Researcher: The target is a bacterial DUF4160 domain-containing protein: MPKISEFFGIRIFMYWNDHNPPHFHAEYNDLKALISIQDGVVIEGMLPNRQLKLVLAWCEIHKSELMENWLIAEQHGEIHKIKPLQ

The starting binder is this nanobody: QVQLVESGGGMVQPGGSLRLSCAASGFTFSDAFMSWVRRAPGKGPEWVSSIEEKDGVKLYADSVKGRFTISRDNAKNTLYLQMNSLKPEDTALYYCAKFTIYGGKPSFDWGQGTQVTVSS

Structure prediction before any mutation:
Amino acid sequence: MPKISEFFGIRIFMYWNDHNPPHFHAEYNDLKALISIQDGVVIEGMLPNRQLKLVLAWCEIHKSELMENWLIAEQHGEIHKIKPLQ
Amino acid sequence: QVQLVESGGGMVQPGGSLRLSCAASGFTFSDAFMSWVRRAPGKGPEWVSSIEEKDGVKLYADSVKGRFTISRDNAKNTLYLQMNSLKPEDTALYYCAKFTIYGGKPSFDWGQGTQVTVSS
Repeated sequence: MPKISEFFGIRIFMYWNDHNPPHFHAEYNDLKALISIQDGVVIEGMLPNRQLKLVLAWCEIHKSELMENWLIAEQHGEIHKIKPLQ
Repeated sequence: QVQLVESGGGMVQPGGSLRLSCAASGFTFSDAFMSWVRRAPGKGPEWVSSIEEKDGVKLYADSVKGRFTISRDNAKNTLYLQMNSLKPEDTALYYCAKFTIYGGKPSFDWGQGTQVTVSS
């Protein structure tokens, strides 16, 4: 399970050949959330409000890179790290 | 309609200072999570700083921490970025960005940007 970014105590992961819609996983302490890349919404789980805002802002800023990683992951390719906020 | 208008960019020598402003209208400014994002020539967007709603927490990218200060004047609907000790690598188009969540759905609006050029 590759970690593709980390910032402000939030760890971001993307799995190979995962279920649609395109998404990534965000973890903060004991909390986990799945975030849709294209819509920027929580599909499953939760994060505290500050961390959620940071993740969604990061998602919007890096949306193209996130979608590129998703397409690479569908082909079991090497997922790239994405620049963190900090 | 949301409008964000950046100003205060220009050309400055290394070590100099600039203050960017972003005039906001068309939304409740004090309720918005506001950010500065920059785009250097030939590079993707880079987050610079954010300030939480009202007069909340200020957050900075490591590359600007200690040199840049984000602030807001909620009475004037204006976001600021004070940039000190400027370096050539700070050369970029600086965008003001508004981020809100309505019913769990994010909305992200950008200004047109203001150019900052740091050169000898």

Modeller: All the structures and binding effects discussed here are computed predictions, not measurements.

Researcher: Numbering each chain sequentially, what happens with lysine in place of the binder's Glu52, a CDR2 residue that forms salt bridges with target Arg50 and Lys53?

Modeller: The mutant scores far below the starting design, our reference, and cannot be placed on the target with confidence. The likely cause is charge reversal, which turns attraction to both basic residues into repulsion.

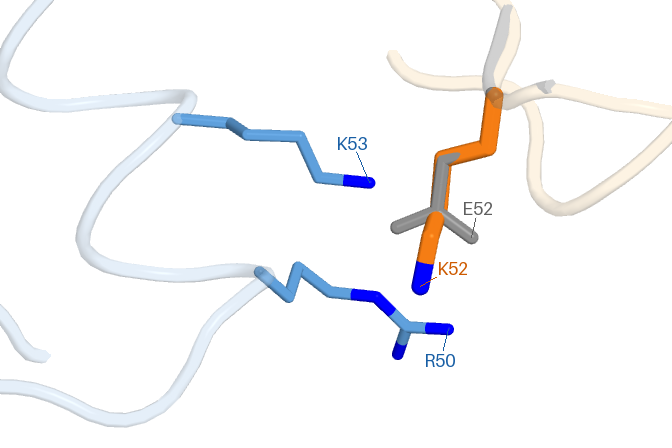
Lysine (orange) in place of binder Glu52 (gray), with the mutant laid onto the earlier pose beside target Arg50 and Lys53 (blue). Dashes in these pictures mark polar contacts in a single prediction; the description keeps to bonds found in a majority of the models.

Researcher: Val57, also in CDR2, rests against target Arg50. What about isoleucine in its place?

Modeller: The predicted stability hardly changes. Isoleucine keeps the Arg50 contact, so its extra carbon seems to add little. Elsewhere, binder Trp110 meets target Ile61, while binder Pro106 leaves target Gly40.

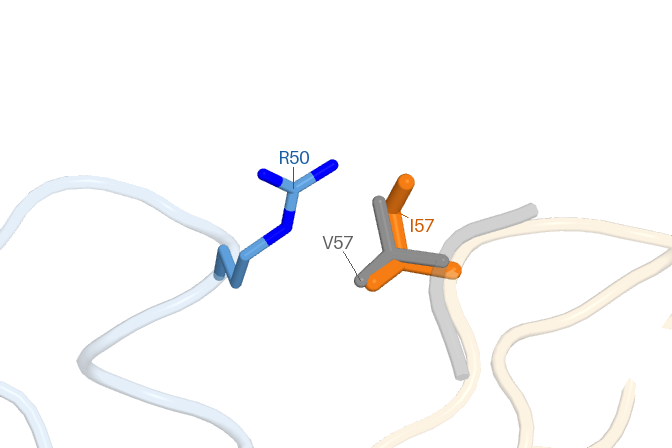
Isoleucine in place of binder Val57, beside target Arg50.

Researcher: And histidine in place of binder Glu52, the partner of target Arg50 and Lys53?

Modeller: That is predicted to destabilize the complex severely, and no reliable binding arrangement emerges. Histidine is mostly neutral, which suggests that losing the negative charge is costly even without reversing it.

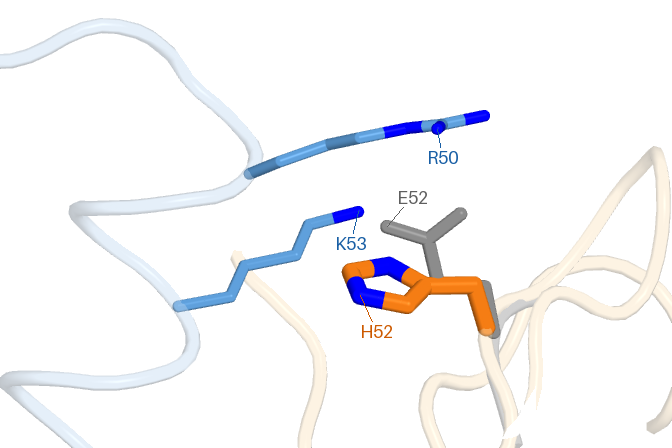
Histidine in place of binder Glu52, with target Arg50 and Lys53.

Researcher: In CDR3, Phe108 lies against target Glu60. How does histidine in place of Phe108 fare?

Modeller: It falls far below the reference. Its position on the target is too uncertain to read contacts from, but a smaller, more polar ring may be unable to supply phenylalanine's hydrophobic packing.

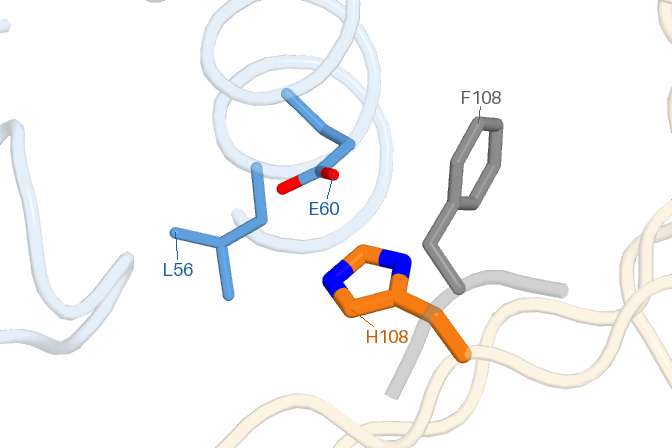
Histidine in place of binder Phe108, with target Leu56 and Glu60.

Researcher: What does tryptophan do in place of binder Val57, next to target Arg50?

Modeller: It scores level with the reference. The large ring lies against Arg50 as valine does, so the site appears to have room for bulk without rewarding it.

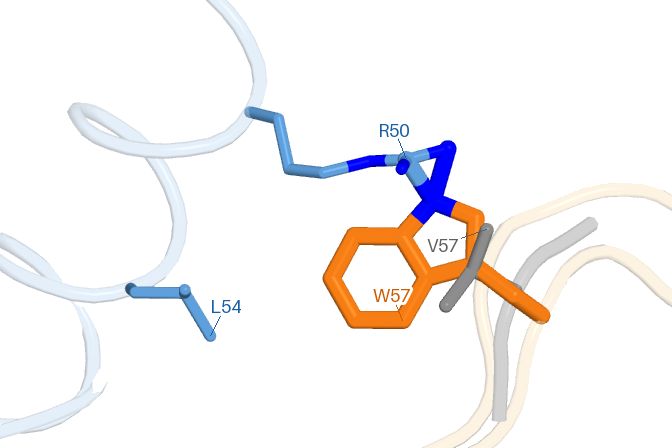
Tryptophan in place of binder Val57, with target Arg50 and Leu54.

Researcher: Gly104 in CDR3 only grazes target Gly40 and Val41. What follows from valine in its place?

Modeller: There is no appreciable predicted effect. Valine finds no lasting contact with the target, and binder Pro106 loses its packing against target Gly40. The added side chain apparently has nothing to grip.

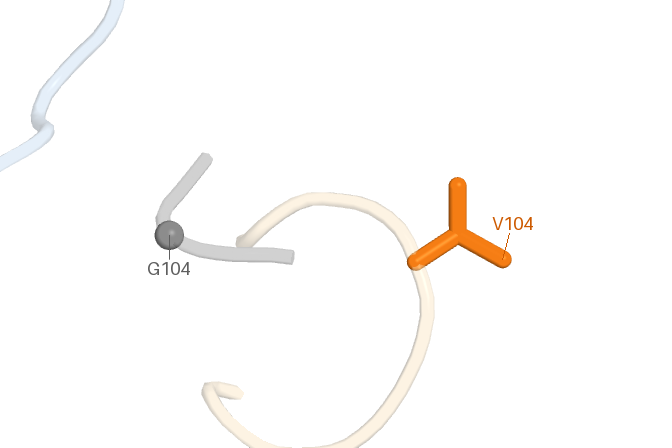
Valine in place of binder Gly104, with the old binder laid onto the new pose and no target residue near enough to draw.

Researcher: Nearby in CDR3, Pro106 touches target Gly40 and Leu56. What about valine in place of Pro106?

Modeller: Mutant and reference score about the same. Valine keeps the Gly40 contact and gives up Leu56, suggesting that neither the proline ring nor its contact with Leu56 is essential.

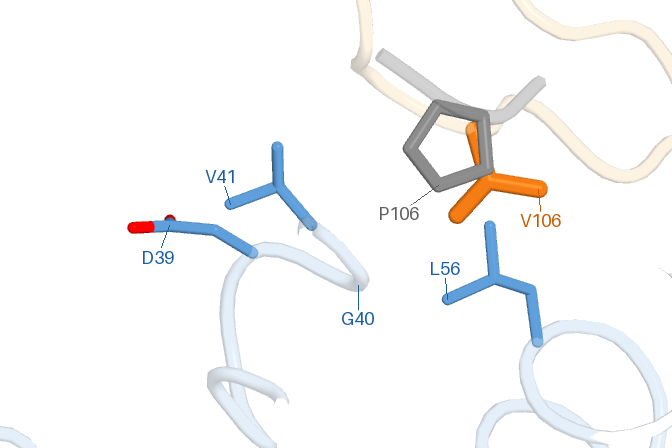
Valine in place of binder Pro106, with target Asp39, Gly40, Val41 and Leu56.

Researcher: What comes of arginine in place of binder Phe108, the ring against target Glu60?

Modeller: The edit is predicted to destabilize the complex greatly. Arginine does lie against Glu60 and form a salt bridge with it, and binder Phe99 gains contact with target Ala57. However, the new positive charge sits near target Lys63. That repulsion, along with the loss of the hydrophobic ring, probably outweighs the bridge.

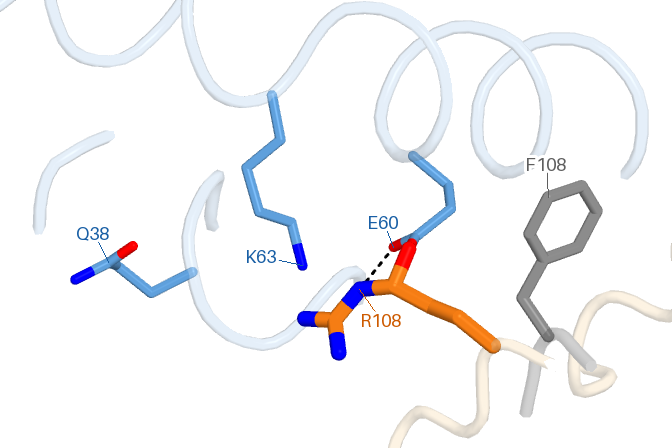
Arginine in place of binder Phe108, with target Gln38, Glu60 and Lys63.

Researcher: And arginine in place of binder Val57, which touches target Arg50?

Modeller: This mutant scores below the reference. It still reaches Arg50, but puts like charges together. Binder Phe33 loses its packing with target Lys53, binder Glu52 its salt bridge to that lysine, and binder Leu59 its contact with target Leu54. Since bulky tryptophan is tolerated, charge is a likelier cause than size.

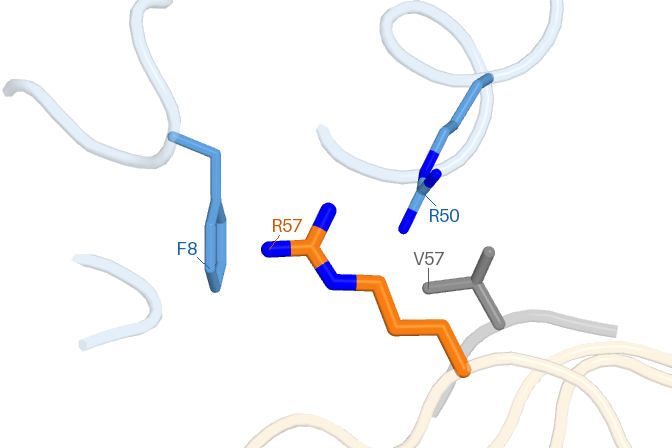
Arginine in place of binder Val57, with target Phe8 and Arg50.

Researcher: Phe99 in CDR3 sits against the target helix at Lys53 and Leu56. How does tyrosine do in its place?

Modeller: Predicted stability stays about where it is. Tyrosine keeps Leu56 but not Lys53, while binder Trp110 gains target Ile61 and binder Pro106 loses target Gly40. The hydroxyl seems to shuffle contacts without net benefit.

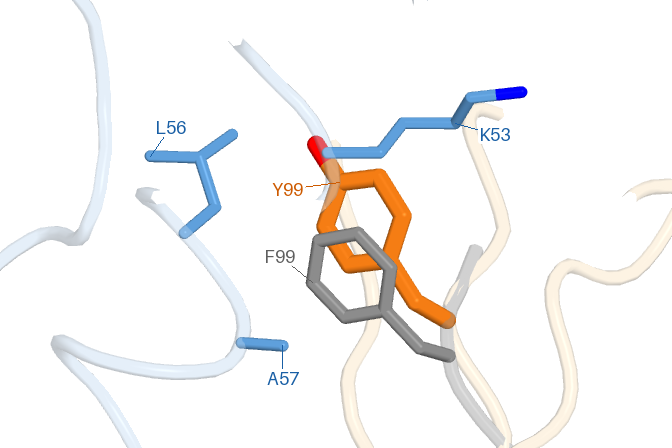
Tyrosine in place of binder Phe99, with target Lys53, Leu56 and Ala57.

Researcher: What about lysine in place of binder Gly104, at the fringe of target Gly40 and Val41?

Modeller: It scores on a par with the reference. Lysine only brushes those residues and target Val42, and its charge appears to find no partner.

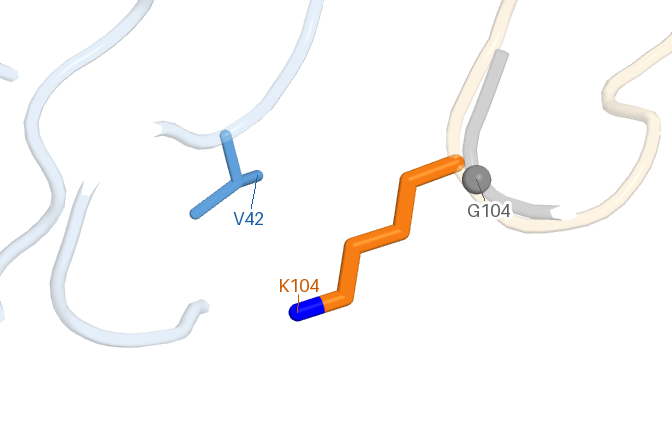
Lysine in place of binder Gly104, near target Val42.

Researcher: And glutamine in place of that same lightly touching Gly104?

Modeller: The prediction is essentially unchanged. Glutamine just skims target Val41. With valine and lysine also making no difference, side chains here seem to contribute little to the interface.

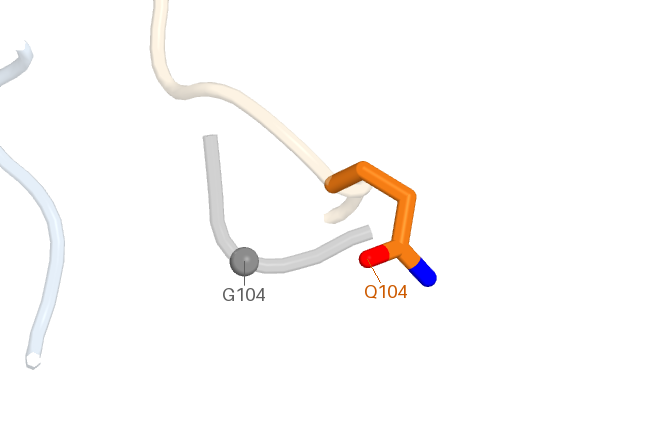
Glutamine in place of binder Gly104, with no target residue close enough to show.

Researcher: What happens with glycine in place of binder Pro106, which contacts target Gly40 and Leu56?

Modeller: It is predicted to stabilize the complex, and this mutant becomes the reference. Gly106 forms a backbone-to-backbone hydrogen bond with target Gly40. Binder Ile101 gains packing with target Leu52 and Lys53, and binder Phe99 with target Ala57, though binder Glu52 loses its bridge to Lys53. Proline has no backbone NH to donate, but valine has one and brings no gain, so glycine's small size or flexibility probably lets the loop settle against the target.

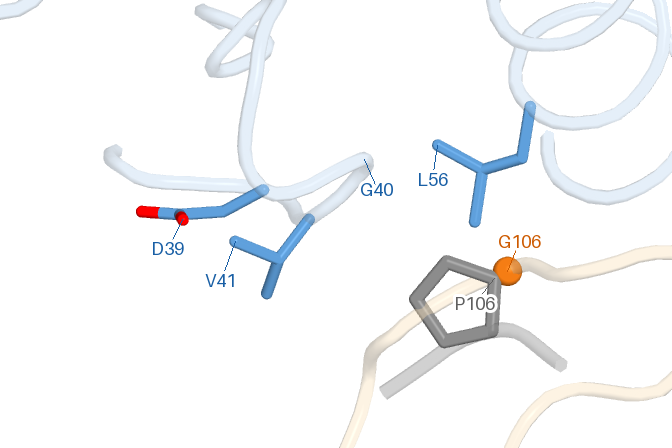
Glycine in place of binder Pro106, with target Asp39, Gly40, Val41 and Leu56.

Researcher: With Gly106 carried forward, what about threonine in place of Ser107, a CDR3 residue in faint contact with target Glu60?

Modeller: That scores below the new reference, so serine stays. Threonine makes no consistent target contact. So small a change in contacts doesn't explain the result, though a branched side chain might disturb the loop's shape.

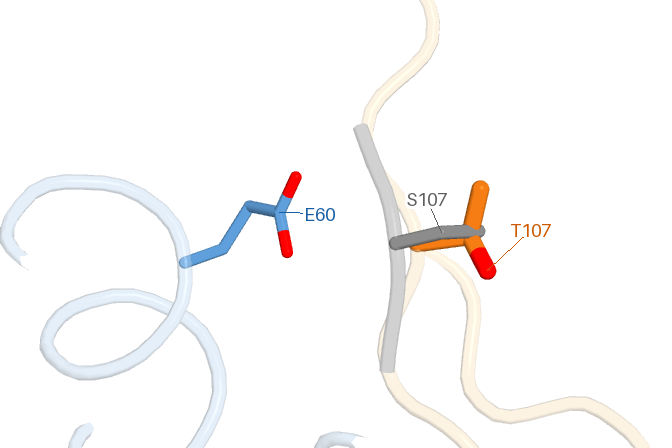
Threonine in place of binder Ser107, near target Glu60.

Researcher: Binder Phe99 now touches target Lys53, Leu56 and Ala57. What does isoleucine do in its place?

Modeller: It roughly ties with the reference. Isoleucine only just reaches Ala57, and binder Trp47 and Phe108 lose contact with target Ile61. A new backbone hydrogen bond between binder Gly104 and target Val42 may offset the lost packing.

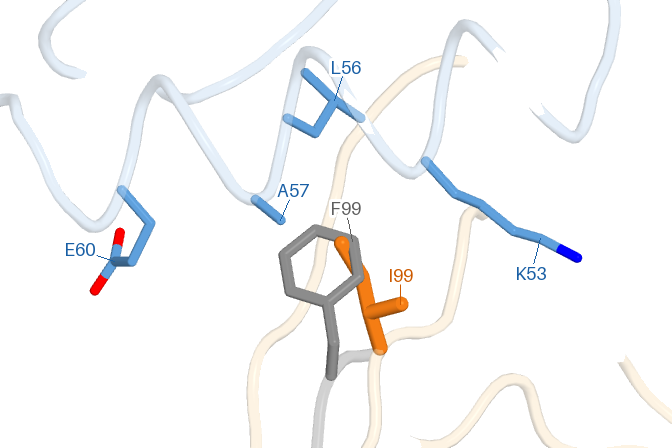
Isoleucine in place of binder Phe99, with target Lys53, Leu56, Ala57 and Glu60.

Researcher: And leucine in place of binder Phe99, against that same stretch of helix?

Modeller: Leucine scores above the reference and is kept. It lies against target Lys53, and the bond between binder Gly104 and target Val42 appears here too. Binder Glu52 regains its bridge to Lys53, and target Ile61 gains binder Val37 while losing Phe108. Since isoleucine is the same size and gives no gain, shape probably matters: leucine branches farther from the backbone and may fit the helix better.

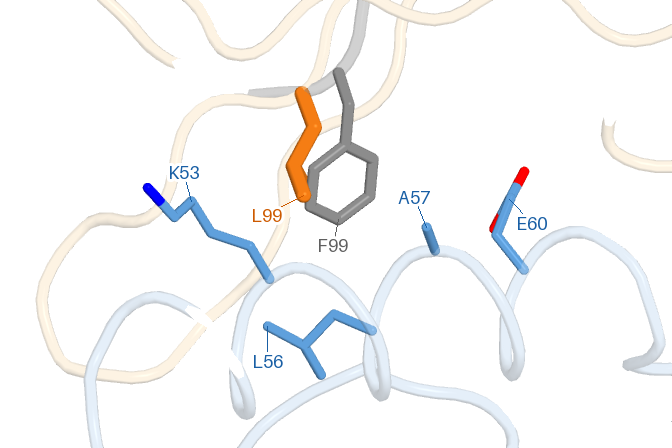
Leucine in place of binder Phe99, with target Lys53, Leu56, Ala57 and Glu60.

Researcher: In the reference carrying Gly106 and Leu99, binder Glu52 both touches and forms salt bridges with target Arg50 and Lys53. What about aspartate in its place?

Modeller: The edit is predicted to stabilize the complex, and it is retained. Aspartate keeps both bridges, though it packs only against Arg50, and binder Asp55 gains its own bridge to that arginine. Unlike lysine or histidine, aspartate preserves the negative charge, and its shorter side chain may let CDR2 gather more closely around Arg50.

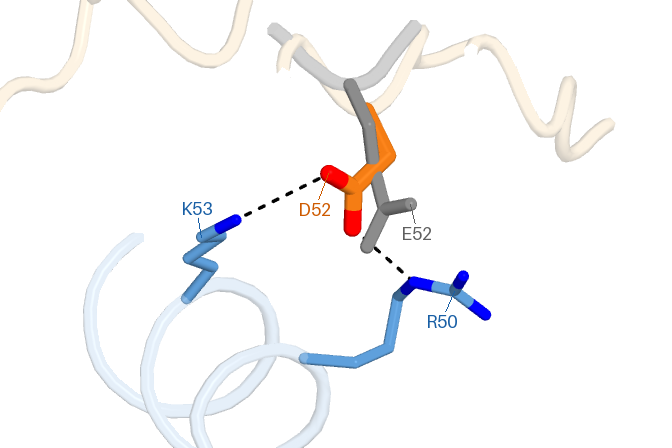
Aspartate in place of binder Glu52, with target Arg50 and Lys53.

Researcher: Which design comes out best overall?

Modeller: The one with glycine in place of Pro106, leucine in place of Phe99 and aspartate in place of Glu52. It scores far above the starting design, and its interface is predicted with confidence. Its sequence is: QVQLVESGGGMVQPGGSLRLSCAASGFTFSDAFMSWVRRAPGKGPEWVSSIDEKDGVKLYADSVKGRFTISRDNAKNTLYLQMNSLKPEDTALYYCAKLTIYGGKGSFDWGQGTQVTVSS

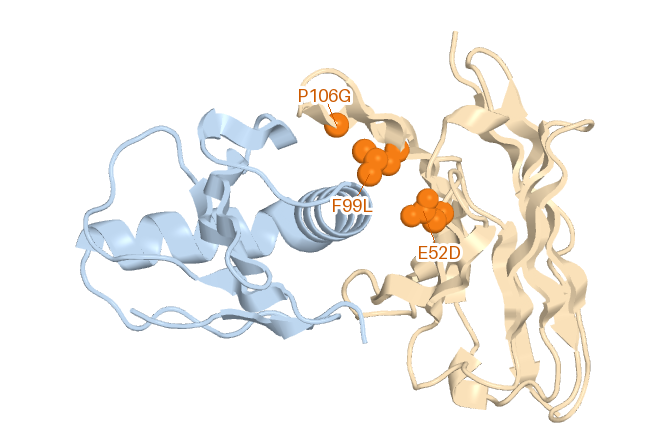
The whole final complex, with the target pale blue, the binder pale orange and the side chains that differ from the start as orange spheres.

Researcher: So what does this target want from a binder?

Modeller: The predictions favor an acidic CDR2 facing target Arg50 and Lys53, here supplied by binder Asp52, Glu53 and Asp55, with aspartate preferred to glutamate at 52. Binder position 57 accepts valine, isoleucine or tryptophan about equally.

In CDR3, they favor hydrophobic side chains along the target helix: leucine at 99 and phenylalanine at 108, accompanied by Ile101. Glycine is preferred at binder position 106, and the backbones of binder Gly106 and Gly104 bond to the target strand at Gly40 and Val42. The side chains tried at 104 make no difference, though all are assessed in the starting design, which lacks those bonds.

The framework completes the modelled interface, although no edit tests it. Binder Val37, Pro45, Trp47 and Trp110 surround target Ile61, Trp110 also forms a hydrogen bond with target Glu60, and binder Glu46 pairs with target Lys83.

The predictions argue against removing the binder's acid at 52, putting positive charge at 52 or 57, using threonine at 107, or trading Phe108 for histidine or arginine, even when that trade creates a salt bridge.